Mutating an antibody against a MerR family regulator

The target is a bacterial transcriptional regulator of the MerR family, possibly just one domain of it, and the binder is an antibody Fv.

Target sequence: MTKQQHRIEITTLCRHYQVERTFFSLLSDIGLIETITIQDSLYVDETDIRLIDKIIRLHRELNINPEGIDVIINLLDRIDDLEQQLTASQNRLGLYENN

Starting antibody: VH: QVQLQESGPGLVKPSETLSLTCTVSGGSVSSPNDDWGWIRQPPGKGLEWIGSIDFKGNTYYNPSLKSRVTISVDTSKNQFSLKMNSMTAADTAVYYCAREDRRYWAPPSGRRQNFVDYWGQGTLVTVSS VL: QSALTQPPSVSGAPGQRVAISCTGSSAIKIKYYAIHWYQQLPRTAPKLLIYGNTFRPSGVPDRFSGSQSGTSASLVITGLQPEDEADYFCQSYRKRKRRSVFGTGTKVTVL

Predicted starting complex, target first:
């Protein structure tokens, strides 16, 4: 395929998830999602749909506002990163590091 | 003391592939504290991030260059490399390799905010027809 | 694509205070990101000056300071010295796509 990007319009997501457009505006403002404006319409990259689904579930199932969701996602990413860093460091120590 | 040294050709013909290597000394390309990146600067102009690779081997590229860039690591030689296809005159620039510190997580939301703590000396690559 | 905008140049006499702004576009809300700063002396590689909006790495004089006010970030040089004549770049890092964006650059001239 060429360089075309697969995009989904925000209004489609609003219908699918049954949320107001202002919800996605807030997600964009805090930087949780990235949007692209084309002819006064907002779009997201389709590769971001898993993230959006996770955000919606945290919002609905745990009643967490978007600012709180931002913190949660970042902390989970940090925990995962720290676990991988710990594993990498333990492997280096256990194998005499760079010998 | 960490040091980064770029090596590769200074002259590349149009449409050919640029291949640069960065040799790391005083540190390890497999360190879990660092990402490794490439940044370029056209003469008299600003800095443009090309891409980075993390300690897990994941690569991340500037979207404007993604289709023609590959970054890789050779842990046995303690090096990382840049390949850039289809070079044009617009790609003439000084190319820097860089170490990105990945340990800063900015409050209050805890976003990771990598910064470059060591730069190579830079190597000029000229694309000449 | 979004950019970080800096004034092309600023100048000051030795001993004076200069400030360099770094302003995000409408697509980059810099209050949610840290801004890093780099100094590039003539004919040399850039070097880290400030990270995380305000933190000075070891070896950087305390006359360099950074701040952020939500819509823009600022690098301030007090007690301007001739060796501060250089290009200065701000940078943001967008974690989700690991997208690093540099500012347009500011040339500081010491009069």
């Amino acid at each position: 395929m060429t360089k075309q990007q697969h995009r989904i319009e925000i209004t489609t997501l609003c219908r699918h998830y049954q949320v107001e457009r202002t919800f996605f505006s807030l997600l964009s403002d805090i930087g949780l999602i990235e949007t692209i404006t084309i002819q006064d319409s907002l779009y997201v990259d389709e590769t971001d749909i898993r993230l959006i689904d996770k955000i919606i579930r945290l919002h609905r199932e745990l009643n967490i506002n978007p600012e709180g969701i931002d913190v949660i996602i970042n902390l989970l990413d940090r925990i995962d990163d720290l676990e991988q860093q710990l594993t990498a460091s333990q492997n280096r120590l256990g194998l005499y590091e760079n010998n | 003391q960490v040091q980064l040294q770029e090596s590769g050709p200074g002259l590349v013909k149009p449409s050919e592939t640029l291949s640069l290597t960065c040799t790391v000394s005083g540190g390890s390309v497999s360190s879990p504290n660092d990402d490794w990146g490439w940044i370029r600067q056209p003469p008299g102009k600003g800095l443009e991030w090309i891409g980075s690779i993390d300690f897990k081997g994941n690569t991340y590229y500037n979207p404007s260059l993604k289709s023609r860039v590959t970054i890789s690591v050779d842990t046995s030689k303690n090096q990382f490399s840049l390949k850039m296809n289809s070079m044009t005159a617009a790609d003439t620039a000084v190319y820097y390799c860089a170490r990105e510190d990945r340990r800063y997580w900015a409050p209050p939301s805890g976003r990771r905010q990598n910064f470059v703590d060591y730069w190579g000396q830079g190597t000029l690559v000229t694309v000449s027809s | 694509q979004s950019a970080l905008t800096q004034p092309p140049s600023v100048s000051g006499a030795p001993g004076q205070r200069v400030a360099i702004s770094c302003t995000g576009s409408s697509a980059i809300k810099i209050k949610y990101y840290a801004i890093h700063w780099y100094q590039q002396l003539p004919r040399t590689a850039p070097k880290l000056l400030i990270y995380g909006n305000t933190f000075r790495p070891s070896g950087v004089p305390d006359r360099f300071s950074g701040s952020q006010s939500g819509t823009s970030a600022s690098l301030v040089i007090t007690g301007l010295q001739p060796e501060d004549e250089a290009d200065y770049f701000c940078q943001s890092y967008r974690k989700r796509k690991r997208r690093s964006v540099f500012g347009t650059g500011t040339k500081v001239t010491v009069l």

The site is mostly helical. One stretch runs from Asp70 to Arg92 and includes Asn74, Leu75, Asp77, Asp81 and Gln85; the rest includes Asp29, Ile30, Asp48 and the loop residue Glu34. Antibody residues carry H: for the heavy chain or L: for the light, and target residues have no prefix. Numbering is sequential along each chain rather than by an antibody scheme.

All structures and binding effects here come from computation, not measurement. Each variant is compared with the parent, the best design up to that point.

What does H:R111L, in CDR-H3, do? Predicted binding is reduced. The arginine forms a salt bridge with Asp70 and a hydrogen bond to the Ile30 backbone, whereas leucine only packs against Asn74. L:Lys95 and L:Arg96 take up Asp70, but this apparently cannot replace a side chain that links separate parts of the site.

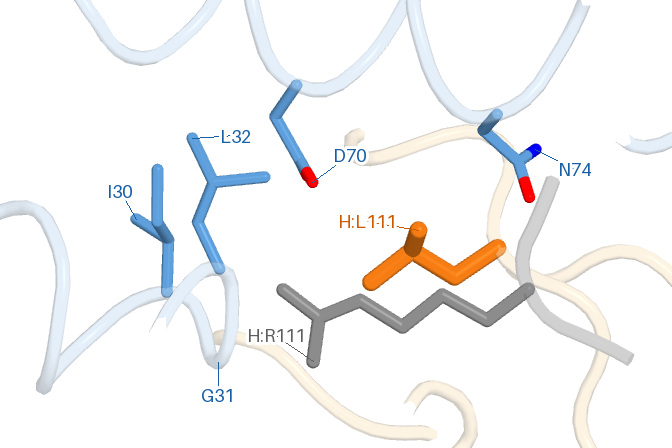
H:R111L near Ile30, Asp70 and Asn74, with the old side chain gray, the new one orange and target residues blue. The close-ups each come from a single predicted structure, whose polar contacts are dashed; the text follows the consensus of the predictions, so the two can differ.

How about L:K29R, in CDR-L1? Predicted binding is essentially unchanged. Lysine pairs with the target's Asp29, while arginine, despite having the same charge, only grazes it. That salt bridge seems to contribute little.

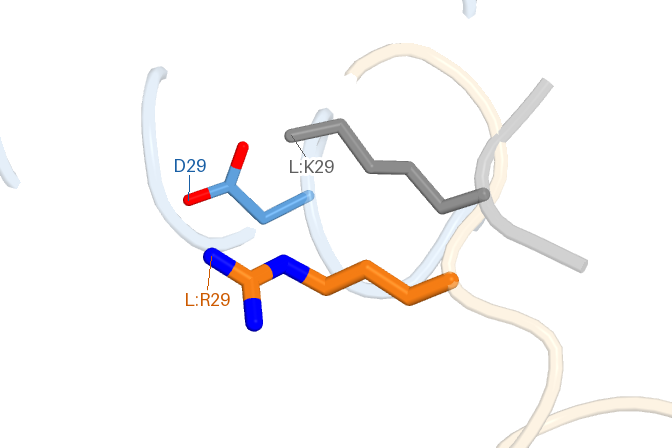
L:K29R beside the target's Asp29.

What happens when H:G110F adds a ring to CDR-H3? Predicted binding is improved, and this variant becomes the parent. Glycine hardly reaches Asn74, but phenylalanine packs against Leu75, and covering that hydrophobic side chain is a plausible source of the gain. CDR-L3 also picks up contacts with Asn74, Leu51 and Asp48, while CDR-H2 loses some with Gln84 and Ala88.

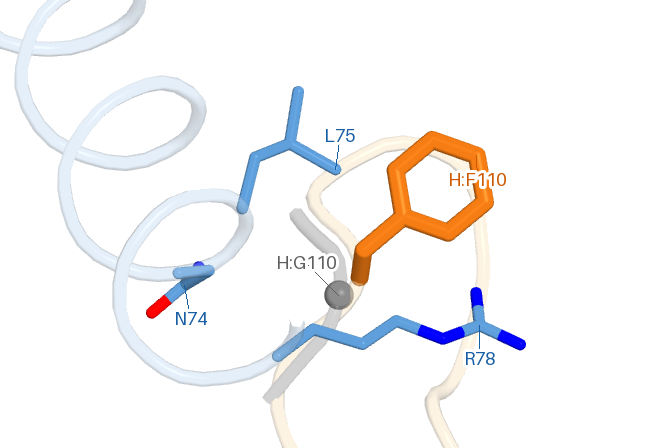
H:G110F with Asn74, Leu75 and Arg78.

Does H:N33T, in CDR-H1, matter? It leaves predicted binding about the same. Asparagine has no stable contact with the target, and threonine merely brushes Gln85. Elsewhere, H:Phe55 regains Ala88 and H:Arg112 loses a salt bridge with Asp81.

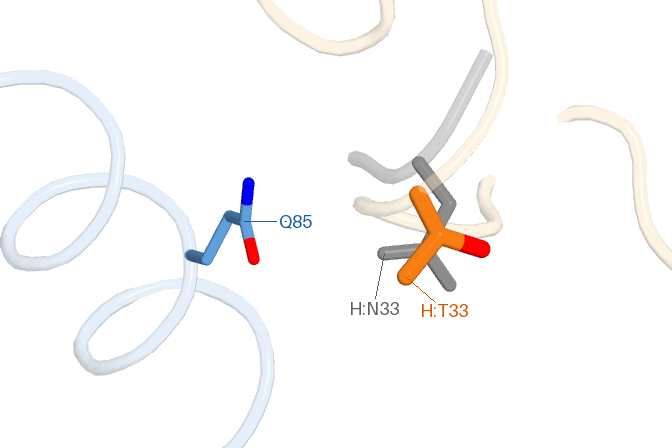
H:N33T near Gln85.

And H:N33S, at the same position? Predicted binding holds level. Serine, like asparagine, makes no lasting contact, so the position appears to lie at the margin of the interface.

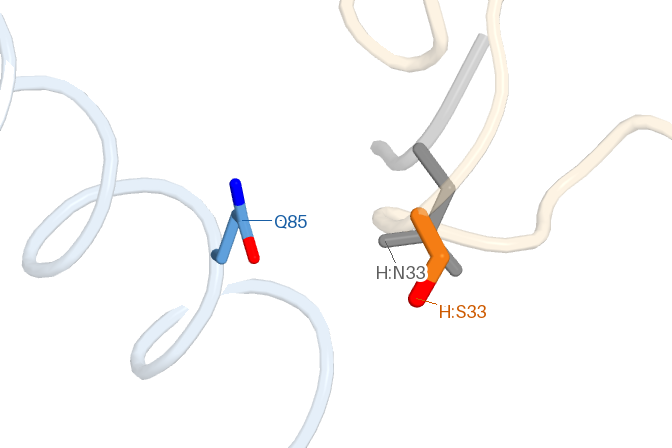
H:N33S near Gln85.

What if H:P32A and H:N33T come together? There is no appreciable change in predicted binding. Alanine packs on Gln85 as proline does and adds a backbone hydrogen bond to it, while threonine again just skims that residue. The proline ring seems dispensable.

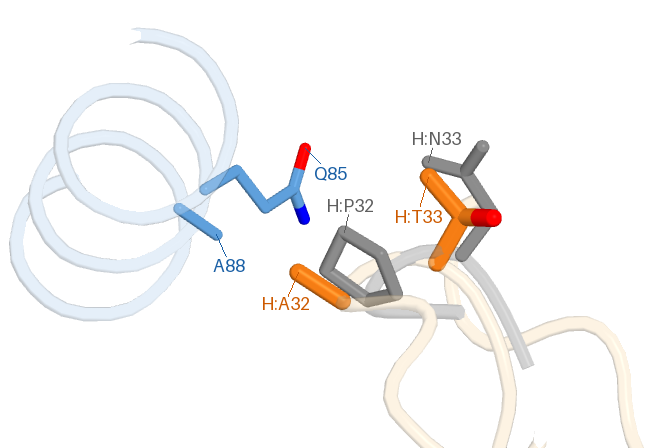
H:P32A and H:N33T with Gln85 and Ala88.

What comes of pairing H:S109T with L:R94A, in CDR-L3? Predicted binding is improved, and both mutations pass into the new parent. Threonine keeps serine's backbone hydrogen bond to Asn74, while alanine gives up arginine's salt bridge with Glu34. H:Pro32 gains Ala88, but other CDR-L3 contacts are lost. Threonine's branching might steady its loop, or removing a charge might ease repulsion in the very basic CDR-L3. The contacts do not settle it, and neither mutation can be credited alone.

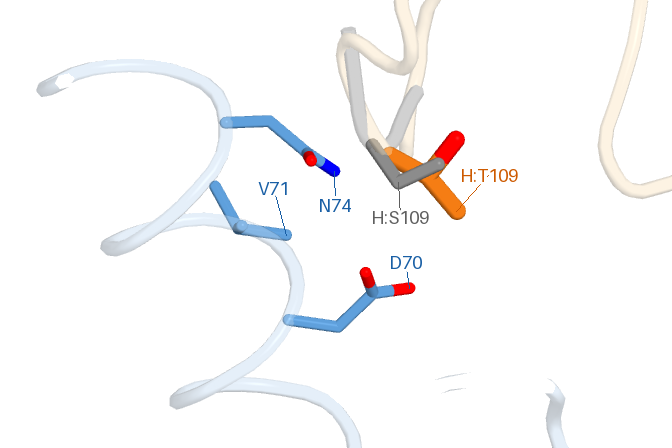
H:S109T with Asp70, Val71 and Asn74.

How does H:R102Y, in CDR-H3, fare? Predicted binding is sharply reduced. Arginine forms a salt bridge with Asp81, whereas the neutral tyrosine finds no stable partner. H:Lys56 also loses a salt bridge with Asp80. The result suggests that Asp81 needs a positive charge facing it here.

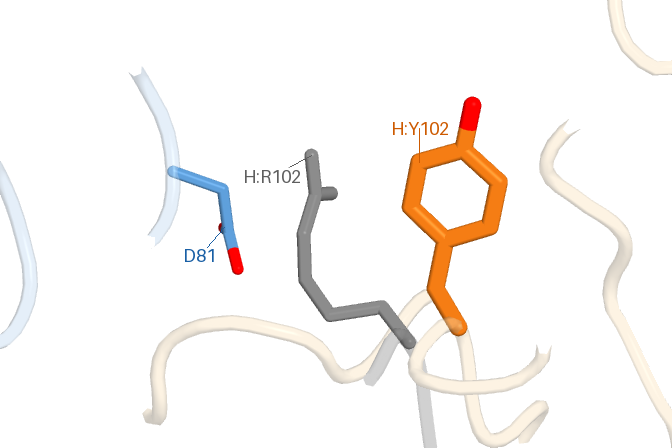
H:R102Y near Asp81.

What about a larger side chain with L:A94V? Predicted binding stays much as it was. Neither alanine nor valine holds a contact with the target, and although L:Lys97 now pairs with Glu34, no net benefit follows.

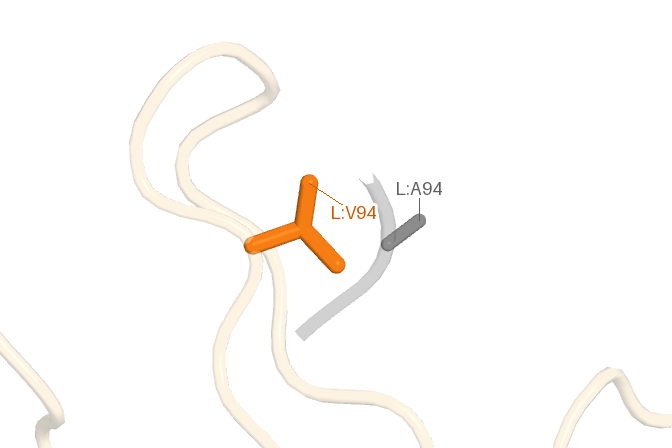
L:A94V, with the old binder laid onto the new pose and no target residue close enough to draw.

What follows when H:R102E reverses a charge? The variant shows greatly reduced predicted binding. Glutamate hydrogen-bonds to Gln85, but it puts a negative charge beside Asp81 in place of the salt bridge. Repulsion may contribute, yet neutral tyrosine is also very costly, so the likely common cause is losing the arginine.

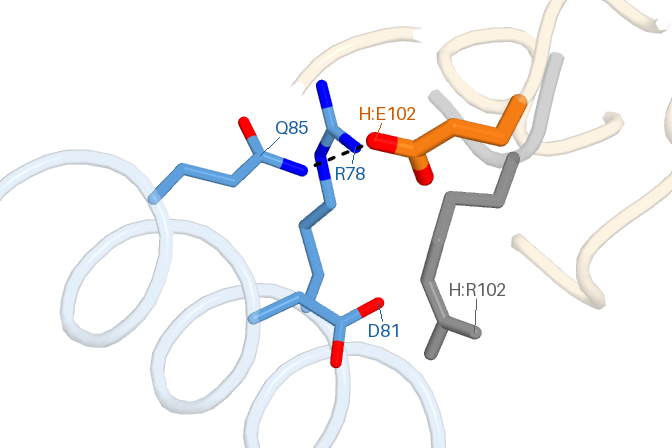
H:R102E with Arg78, Asp81 and Gln85.

Where does H:F110M lead? Predicted binding is about unchanged, and phenylalanine stays. Methionine preserves the packing on Leu75 and also lies against Arg78. A flexible hydrophobic chain evidently serves about as well as an aromatic ring.

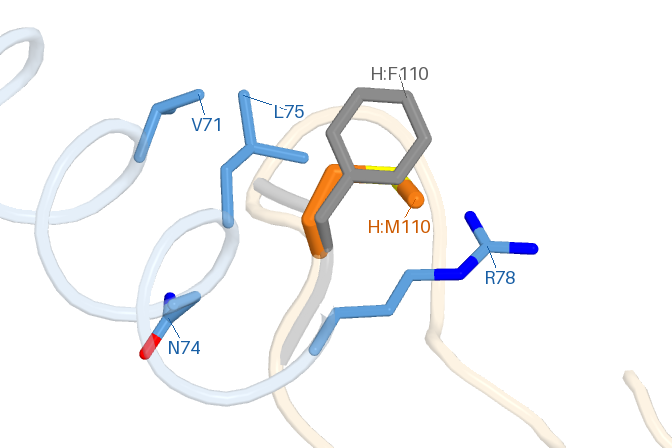
H:F110M with Val71, Asn74, Leu75 and Arg78.

What does H:P32M bring? It makes no real difference to predicted binding. Proline packs on Gln85 and Ala88, with a backbone hydrogen bond to Gln85 in this parent. Methionine loses that bond and Ala88 but extends along the helix to Ser89 and Arg92. The new contacts, on polar residues, perhaps just offset the old.

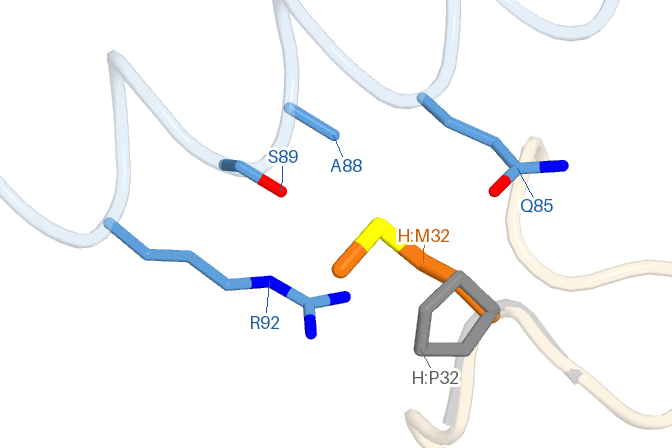
H:P32M with Gln85, Ala88, Ser89 and Arg92, the old binder laid onto the new pose.

How do H:F55Q, in CDR-H2, and H:F110L work together? They leave predicted binding reduced. Glutamine replaces the ring's packing on Gln84 with a hydrogen bond, and leucine still packs on Leu75. An exposed hydrogen bond may be worth less than the lost packing, or leucine may fit less well; this variant cannot separate the two.

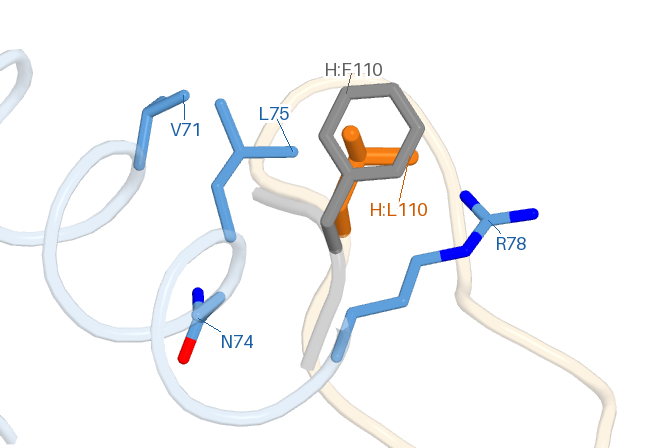
H:F110L with Val71, Asn74, Leu75 and Arg78.

What is the effect of L:Y32F, in CDR-L1? Predicted binding is effectively unchanged. Tyrosine only lightly touches Ile30 in this parent, and phenylalanine packs against it. Neither the hydroxyl nor the closer contact seems to count for much.

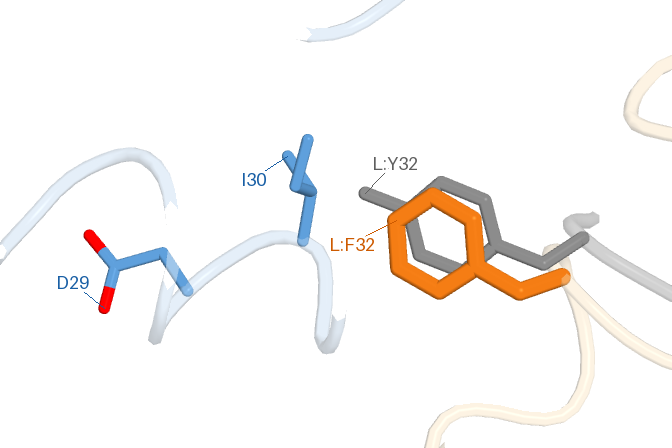
L:Y32F with the target's Asp29 and Ile30.

Suppose H:F110G is combined with L:K95F? Predicted binding is reduced. Glycine gives up Leu75 and just grazes Asn74. L:Lys95, which pairs with Asp77 in the starting design, has no stable contact in this parent; its replacement packs on Asp77, while H:Trp105 loses that contact. Uncovering Leu75 probably costs something, given the earlier gain, though a ring against an aspartate may also be a poor match.

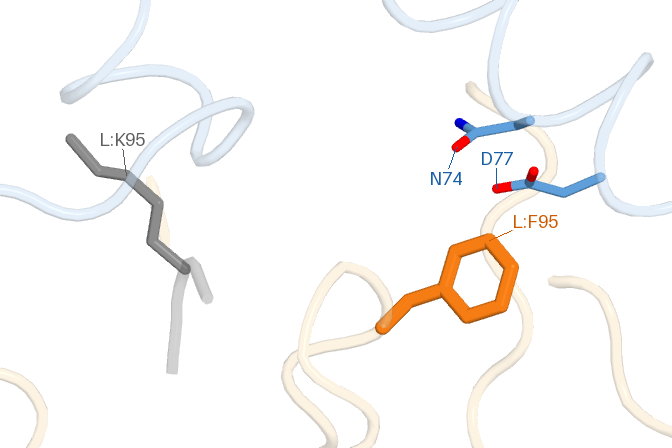
L:K95F with Asn74 and Asp77, the old binder laid onto the new pose.

And if H:F110G comes with H:T109S? Here predicted binding is strongly reduced. Serine retains the backbone hydrogen bond to Asn74, but the packing on Leu75 disappears, and H:Trp105 comes away from Asp77 and Asp81. The larger pair may help hold CDR-H3 against the helix, although the share of each residue is unknown.

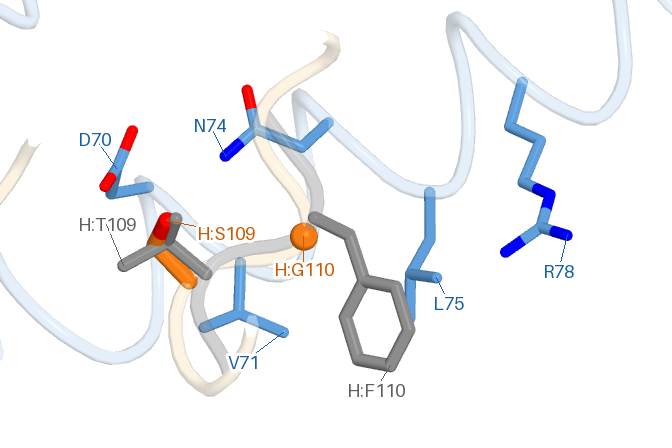
H:T109S and H:F110G with Asp70, Val71, Asn74, Leu75 and Arg78.

What does H:R112T do in the same loop? Predicted binding is reduced by a wide margin. In the parent, this arginine joins H:Arg102 in pairing with Asp81. Threonine is short and neutral and scarcely reaches Arg78, while H:Trp105 loses Asp77 and gains Leu75. The salt bridge also lapses with H:N33T, at no evident cost, so the arginine may matter for its overall charge or for shaping the loop as well.

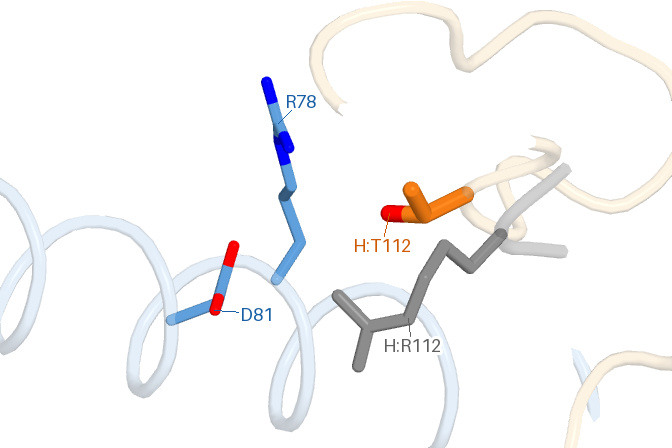
H:R112T with Arg78 and Asp81.

How does L:K95N turn out? Predicted binding is improved, and the mutation is kept. Lysine has no stable target contact in the parent, and asparagine makes only a glancing one with Asn74, so the contacts do not explain the gain. One possibility is that removing an unpaired charge relieves repulsion within CDR-L3.

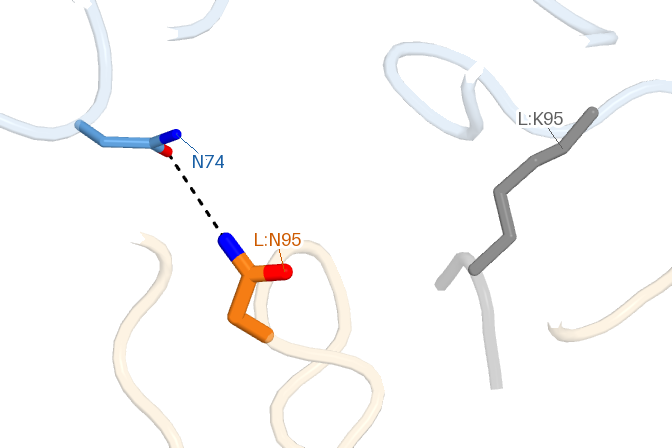
L:K95N near Asn74, with the old binder laid onto the new pose.

That variant is the best overall, carrying H:S109T, H:G110F, L:R94A and L:K95N. Its predicted binding is greatly improved over the start, and its interface is modelled with confidence.

Final antibody: VH: QVQLQESGPGLVKPSETLSLTCTVSGGSVSSPNDDWGWIRQPPGKGLEWIGSIDFKGNTYYNPSLKSRVTISVDTSKNQFSLKMNSMTAADTAVYYCAREDRRYWAPPTFRRQNFVDYWGQGTLVTVSS VL: QSALTQPPSVSGAPGQRVAISCTGSSAIKIKYYAIHWYQQLPRTAPKLLIYGNTFRPSGVPDRFSGSQSGTSASLVITGLQPEDEADYFCQSYANRKRRSVFGTGTKVTVL

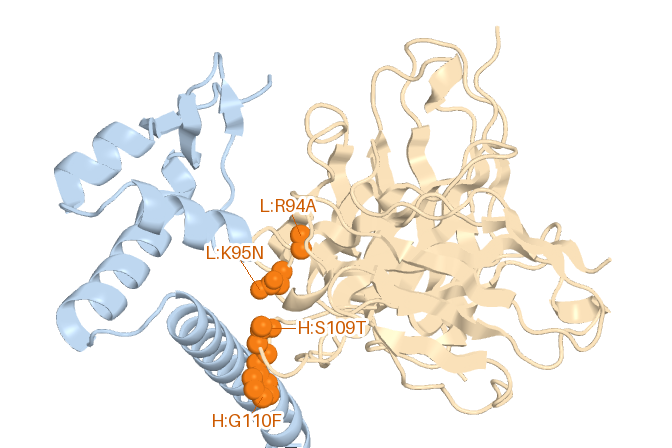
The final complex, with the target pale blue, the binder pale orange and side chains that differ from the start as orange spheres.

So what does this target want? The predictions favor a CDR-H3 that meets its acidic helix with long, positive side chains: H:Arg102 and H:Arg112 at Asp81, and H:Arg111 at Asp70 and the Ile30 backbone. They also favor a large hydrophobic residue at H:110, phenylalanine or methionine, against Leu75. H:Thr109 holds Asn74 through its backbone, and H:Trp105, never mutated here, lies across Asp77, Arg78 and Asp81. H:Phe55 and H:Lys56 meet Gln84.

In CDR-L3, the final model pairs L:Arg96 with Asp77, L:Lys97 with Asp48 and L:Arg99 with Glu34, but not every position needs a charge: the favored design has a small neutral residue at L:94 and asparagine at L:95. Positions H:32, H:33, L:29 and L:32 tolerate the substitutions tried. The changes to avoid, by these predictions, are replacing any of those heavy-chain arginines with a neutral residue, placing an acid opposite Asp81, and shrinking H:110 to glycine.